Client: My starting design is an 88-residue minibinder: GLAEELSLLLLDYAEYREEMAAKKKQLEKMEQEIAERRRKGGGGDLDEALERQFAANNVYYASRKNAPRLFQREFLRIAREMLEAAAA

Its target is a bacterial FlgO domain-containing protein: MTKQPLLSKKDCLCALAVLMLASGCSPEALNTAAYGIFPQEQTNFKEQNYAAADYLIQQARTFIGRGDLLIAKPLSDTNQPSMSSTISKMIPEQIGIRLSQLGYRMDLSGVATGPDINYLKPSITREEKPDFVLSGTYLRRRIEMDVSLRIVDIKAGRVVASYDYILPLNRETAELSKPQPKIVRMDNE

Predicted complex (target, then binder):
């Protein structure tokens, strides 16, 4: 499979091995080299949320018609329900993006919290009410985070899909799940 | 020998990287197929496509999560044995 030029694979790889040994003699130096050569993949956060969306819609597909409207809402932190975080909006936003890619109608205004224009669009919601809501909770543990998602039929008041998954608490997910400072109210300057 | 073990480990890692890139590309193609089937009104073909895509995503996640740790562990074993042999 590998195309090597005139240099033998053994010669090139032996040179790499000698270089690696010369660069580190302590256990910490060897660990640093191992992580540099075989880097741990960054969390596949988006890809895991796309998988969650796929699983949710497999359950809900018989209830959601072509013209039905789904709204995404921020997740609640189980331990601190009144706090916000970046991840509380990013998870349902990414799930909603995936559902849009799959051809479902999504209202993502509530999870893309931004300027006043998006906040003021509740009047559009009054004119076309959503039929389903995507929501859920998350819980930070010591080394992992539990995410619990559901799709609810608003008129029937019943859950038509649910899915739970676990995210590792690594550098990326720990940053995204930090409780945010007070919400900035740009219109109330 | 240890040098040959390290060489094989590095070649296996290169193959792993190629396999993961191919799986990612396959997932992107599945996404396009699903969107097209939804536009055509869905049905049983859409259900099968969603199940295939979900399964492929889970395999991809599992491989990405576990494989780098295995390569790191084997590298550290080989490197430690090389240092011990050099010290003898």
């Amino acid at each position: 499979m590998t195309k090597q030029p005139l240099l033998s694979k053994k010669d090139c790889l032996c040179a790499l091995a000698v270089l690696m040994l010369a660069s580190g003699c302590s256990p910490e130096a060897l660990n640093t080299a191992a992580y540099g050569i075989f880097p741990q993949e960054q969390t596949n956060f988006k890809e895991q949320n796309y998988a969650a969306a796929d699983y949710l819609i497999q359950q809900a597909r018989t209830f959601i018609g072509r013209g039905d409207l789904l709204i995404a809402k921020p997740l609640s932190d189980t331990n601190q329900p009144s706090m916000s975080s970046t991840i509380s909006k990013m998870i349902p936003e990414q799930i909603g993006i995936r559902l849009s890619q799959l051809g479902y109608r999504m209202d993502l205004s509530g999870v893309a919290t931004g300027p006043d224009i998006n906040y003021l669009k509740p009047s559009i919601t009054r004119e076309e009410k959503p039929d389903f809501v995507l929501s859920g909770t998350y819980l930070r543990r010591r080394i992992e985070m539990d995410v619990s998602l559901r799709i609810v039929d608003i008129k029937a008041g019943r859950v038509v899909a649910s899915y739970d998954y676990i995210l590792p608490l690594n550098r990326e997910t720990a940053e995204l799940s930090k409780p945010q400072p007070k919400i900035v109210r740009m219109d109330n300057e | 020998g240890l040098a040959e073990e390290l060489s094989l480990l590095l070649l296996d890692y290169a193959e792993y990287r190629e396999e993961m890139a191919a799986k990612k590309k396959q997932l992107e193609k599945m996404e396009q197929e699903i969107a097209e089937r939804r536009r055509k009104g869905g049905g049983g073909d859409l259900d099968e496509a969603l199940e295939r895509q979900f399964a492929a995503n889970n395999v991809y996640y599992a491989s990405r999560k576990n494989a780098p740790r295995l390569f790191q562990r084997e590298f550290l074993r080989i490197a430690r044995e090389m240092l011990e042999a050099a010290a003898a």

How does the design sit?

Consultant: It has two helices joined by a loop, with no reliable placement on the target. All structures here, and all verdicts on binding, are computed rather than measured. Each round edits the best design so far, the template.

Client: Would Tyr61Leu, in helix 2, be predicted to bind less well than the template?

Consultant: Yes, less well, so it is dropped. Neither version docks convincingly, leaving no contacts to explain why.

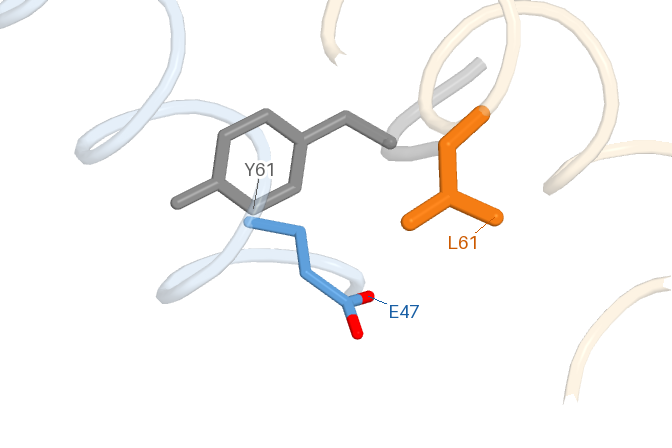
Tyr61Leu near target Glu47, with the old binder laid onto the new pose, the old side chain gray, the new orange and target residues blue. In every panel, a dashed line is a polar contact in that particular model; the text follows the consensus of the predictions, so the two can differ.

Client: Does Leu83Gln hurt or help predicted binding?

Consultant: It helps, and becomes the template. The binder now has a defined pose, with Gln83, late in helix 2, hydrogen-bonding to the backbone of target Cys25. Glutamine's longer reach may suit this spot.

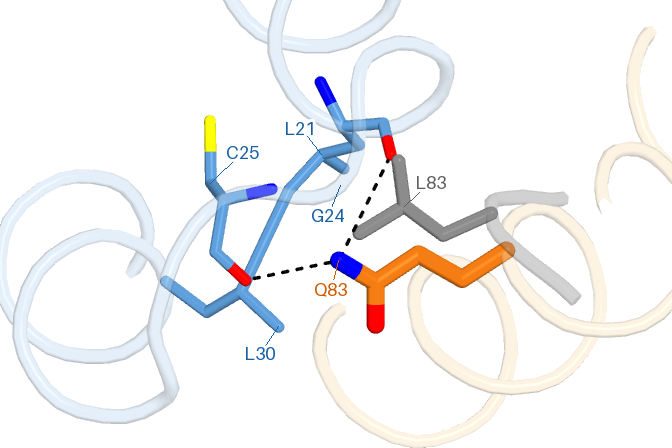
Leu83Gln near target Leu21, Cys25 and Leu30, with the old binder laid onto the new pose.

Client: How would you classify Gly43Asp with Tyr61Lys?

Consultant: As affinity-enhancing in the prediction, so both stay. In the binder's loop, Asp43 grazes target Arg66, where glycine had no lasting contact. Lys61 only brushes target Ala51, against which tyrosine rested, and binder Asn58 leaves target Tyr55. Better charge matching might contribute, but neither edit can be credited alone.

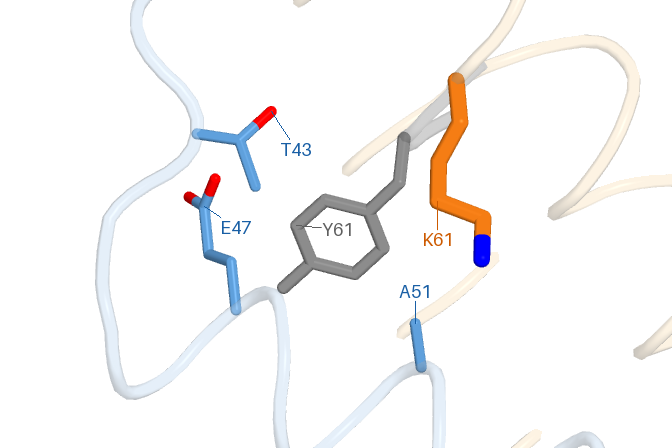
Tyr61Lys near target Thr43, Glu47 and Ala51.

Client: Would you expect Arg80Gln to weaken binding?

Consultant: No, it is predicted to bind about as well, and the template stands. Neither residue at this helix 2 position engages the target steadily, though binder Phe54 loses contact with target Ile57.

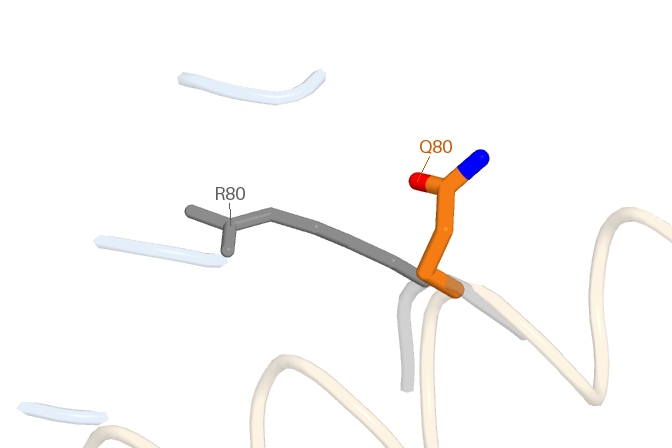
Arg80Gln, with no target residue near enough to draw.

Client: Say whether Glu51Lys hurts or helps.

Consultant: Neither, as computed, so it is not kept. Glu51, in helix 2, lies against target Arg61 and forms a salt bridge, whereas lysine puts two positive charges together. That bridge apparently contributes little.

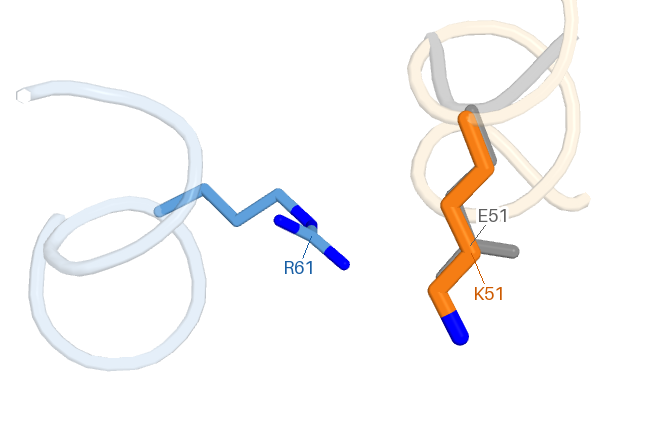
Glu51Lys beside target Arg61.

Client: How does a round combining Lys65Glu and Phe75Asn rate?

Consultant: Strongly affinity-reducing in the prediction, and both are discarded. The binder loses its defined pose. Its Lys65 only skimmed target Gln40, but Phe75 nestled among target Ala33, Ala34, Ile37 and Phe38. A small polar asparagine probably suits that greasy patch poorly, although the edits are not separated.

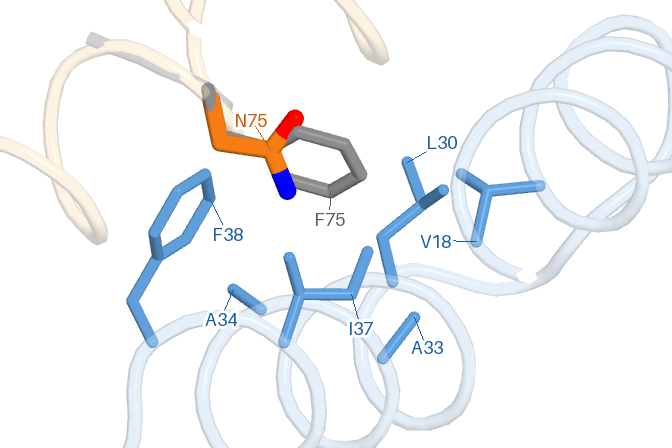
Phe75Asn laid onto the earlier pose, near target Ala33, Ala34, Ile37 and Phe38.

Client: Would Phe54Thr with Gln83His bind less well?

Consultant: Yes, far less well by prediction, so neither stays. No reliable pose remains. Binder Phe54, in helix 2, had covered target Ile57, Gln58 and Leu102, while Gln83 bonded to target Cys25. Threonine offers much less nonpolar surface and histidine is stiffer than glutamine, so either could be responsible.

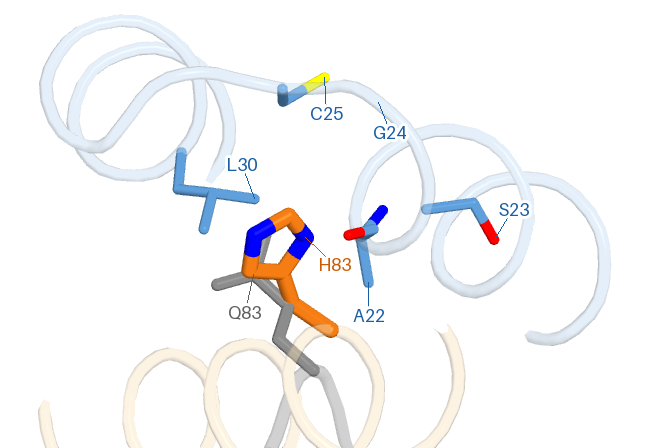
Gln83His near target Gly24, Cys25 and Leu30.

Client: Do Arg38Ala, Leu46Arg and Phe54Ile together hurt or help?

Consultant: They hurt modelled binding badly and are dropped. Arg38, in helix 1, hydrogen-bonded to the backbone of target Gly65 and Gly103 and lay against Gly103 and Tyr104; alanine merely grazes target Gln101. Binder position 46 trades a light touch on target Arg66 for packing and a backbone hydrogen bond at target Leu102. Ile54 keeps target Gln58 and gains Asp54, but loses Ile57 and Leu102.

Elsewhere, binder Leu50 and Asn58 pick up target Leu102 and Tyr55, while binder Glu31 and Arg64 lose salt bridges to target Arg98 and Glu41. Too much shifts to blame one edit.

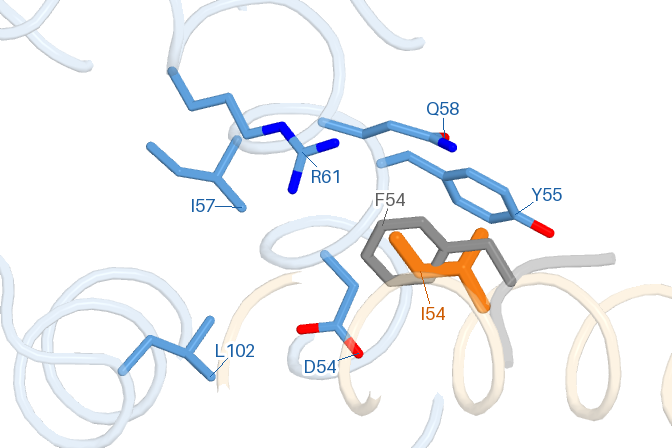
Phe54Ile near target Asp54, Ile57, Gln58 and Leu102.

Client: Is Gln83Met affinity-enhancing, affinity-reducing or neutral?

Consultant: Neutral, as predicted, so glutamine stays. Methionine gives up the hydrogen bond to target Cys25 and leans on target Leu30. This suggests that a long, flexible side chain can serve through either contact.

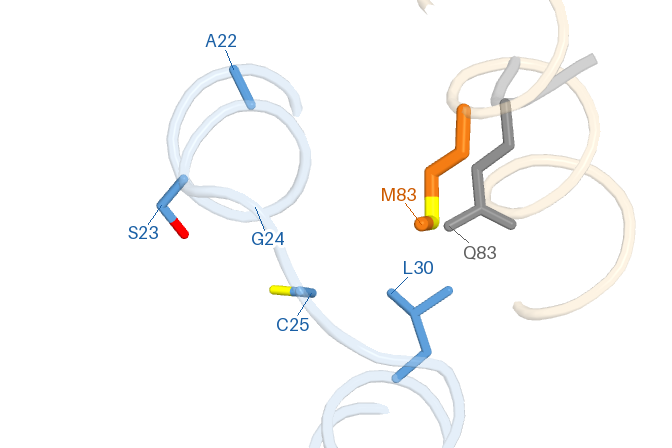
Gln83Met near target Cys25 and Leu30.

Client: Would Arg38Leu bind less well than the template?

Consultant: Yes, predicted binding falls sharply, and the edit is rejected. The defined pose disappears, along with arginine's contacts at target Gly65, Gly103 and Tyr104. Leucine's side chain cannot hydrogen-bond, and its shape may fit those loops too poorly to compensate.

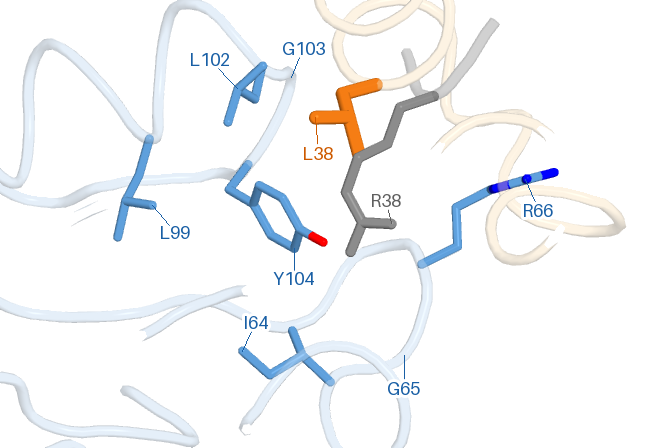
Arg38Leu laid onto the earlier pose, near target Gly65, Gly103 and Tyr104.

Client: Does Arg17Lys help or hurt?

Consultant: Neither, in the prediction, so the template is unchanged. This helix 1 position keeps its charge and has no consistent target contact either way.

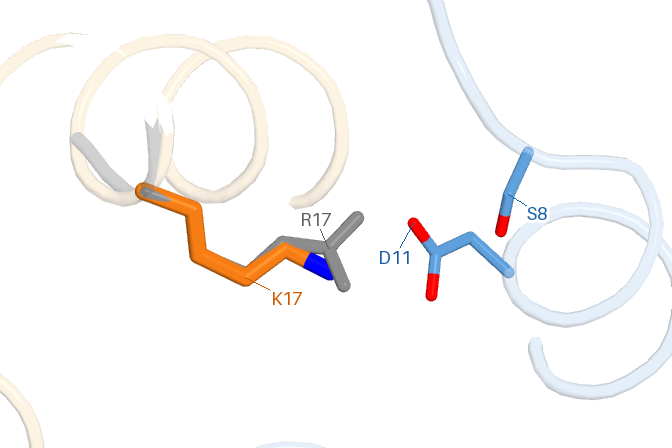
Arg17Lys with target Ser8 and Asp11.

Client: Classify Gln53Tyr for me.

Consultant: It is predicted to enhance affinity and is carried forward. Glutamine, in helix 2, hardly reached target Arg98, whereas the longer tyrosine hydrogen-bonds to it. Binder Arg39 also gains a bond to the backbone of target Ser100. Both may steady this end of the interface.

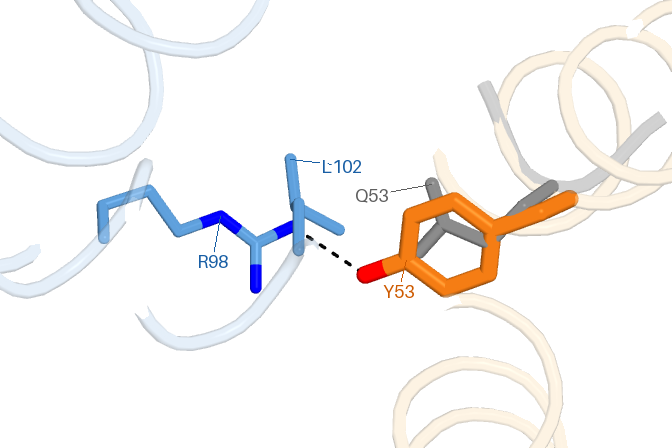
Gln53Tyr near target Arg98 and Leu102.

Client: Would Leu11Ala, Ala35Ser and Arg38Val together weaken binding?

Consultant: No, modelled binding improves, and all three helix 1 edits enter the template. Position 11 has no steady contact before or after, and Ser35 loses alanine's packing against target Leu102. Val38 still rests on target Gly103, but gives up Tyr104 and arginine's backbone bonds, by then to target Ile64 and Gly65.

Binder Arg39 also releases target Ser100. In exchange, binder Asp47 bonds through its backbone to target Arg61, and binder Leu50 meets target Leu102. Compact valine may permit a resettling that leucine does not, but its share is not isolated.

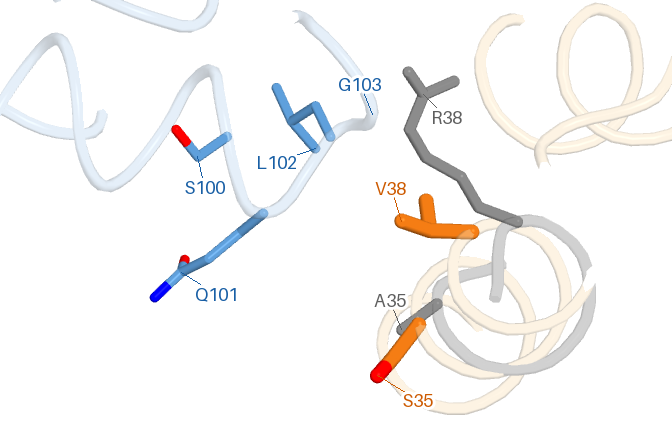
Arg38Val and Ala35Ser near target Ser100 to Gly103, with the old binder laid onto the new pose.

Client: Say whether Lys61Arg hurts or helps.

Consultant: It helps predicted binding and is kept. Lysine only brushed target Ala51, Asp54 and Tyr55. Arginine settles against Ala51 and Asp54 and forms a salt bridge with the latter. Its broad charged tip seems to gain enough there to outweigh repulsion from nearby target Arg98.

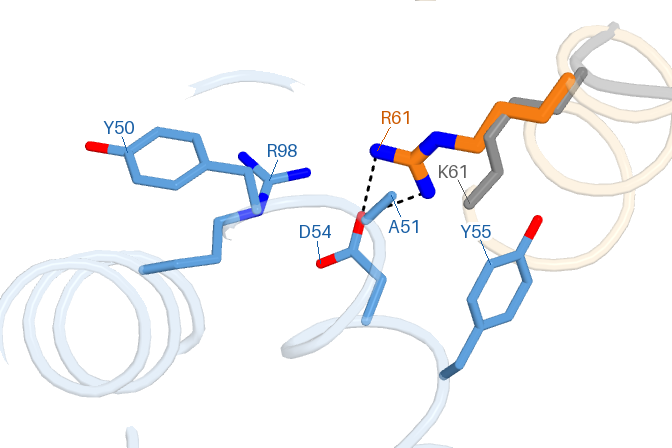
Lys61Arg near target Ala51, Asp54, Tyr55 and Arg98.

Client: Which class does Ser7Ala fall into?

Consultant: Neutral for computed affinity, so it is left out. Serine, early in helix 1, had no stable contact, and alanine only skims target Asp11 and Ala15.

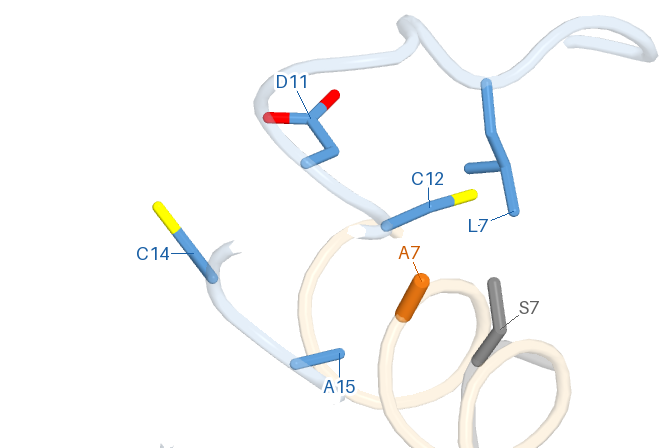
Ser7Ala near target Asp11, Cys14 and Ala15.

Client: Would Phe71Ile bind less well?

Consultant: No, it is expected to bind about as well, and Phe71 stays. Both side chains reach target Phe38 from helix 2, suggesting that a nonpolar group suffices. Binder Tyr13 gains packing and a backbone hydrogen bond at target Pro39, without evident benefit.

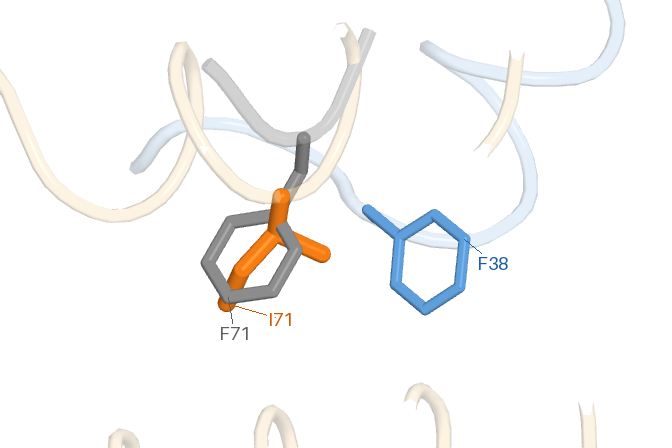
Phe71Ile beside target Phe38.

Client: On the present template, does Arg80Gln hurt or help?

Consultant: Again neither, by prediction, and it is not adopted. Arginine had no lasting contact, and glutamine scarcely reaches target Leu30.

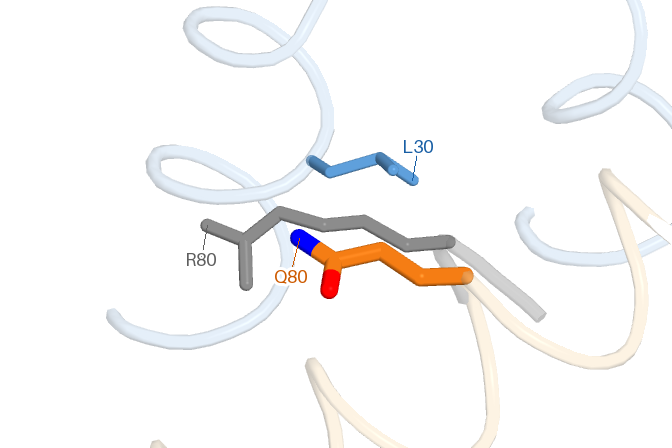
Arg80Gln near target Leu30.

Client: Which design is best overall?

Consultant: The one carrying Leu11Ala, Ala35Ser, Arg38Val, Gly43Asp, Gln53Tyr, Tyr61Arg and Leu83Gln. It has a confidently modelled interface and is predicted to bind far better than the start: GLAEELSLLLADYAEYREEMAAKKKQLEKMEQEISERVRKGGDGDLDEALERYFAANNVYRASRKNAPRLFQREFLRIAREMQEAAAA

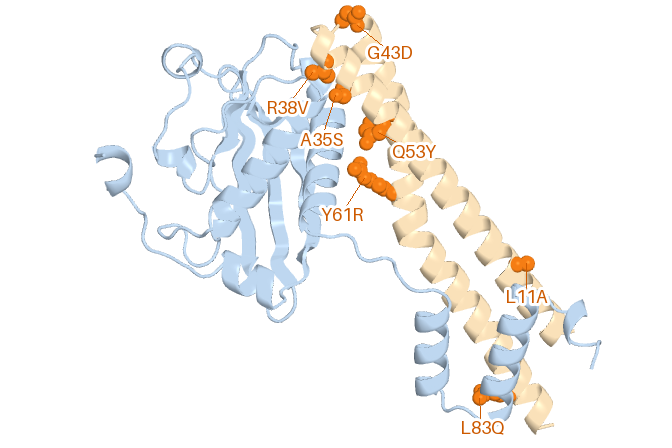
The final complex, with the target pale blue, the binder pale orange and side chains that differ from the start as orange spheres.

Client: So what does this target want from a binder?

Consultant: The predictions favor two nonpolar patches, supplied mostly by helix 2. Binder Phe75, Leu76 and Phe71, with Leu9, Leu10 and Tyr13, cover the target between Leu30 and Phe38. Binder Phe54 and Leu50 cover the area around target Ile57 and Leu102.

They also favor polar partners around these patches: binder Arg61 for target Asp54, binder Tyr53 and Glu31 for target Arg98, binder Asp47 for target Arg61 and Arg66, and binder Arg64 for target Glu41 and Glu47. Binder position 83 takes glutamine or methionine, 71 phenylalanine or isoleucine, and 38 arginine or, with its companion edits, valine.

They argue against leucine at binder positions 38, 61 and 83. Shrinking Phe54 or Phe75 also looks risky, though that warning rests on combined edits.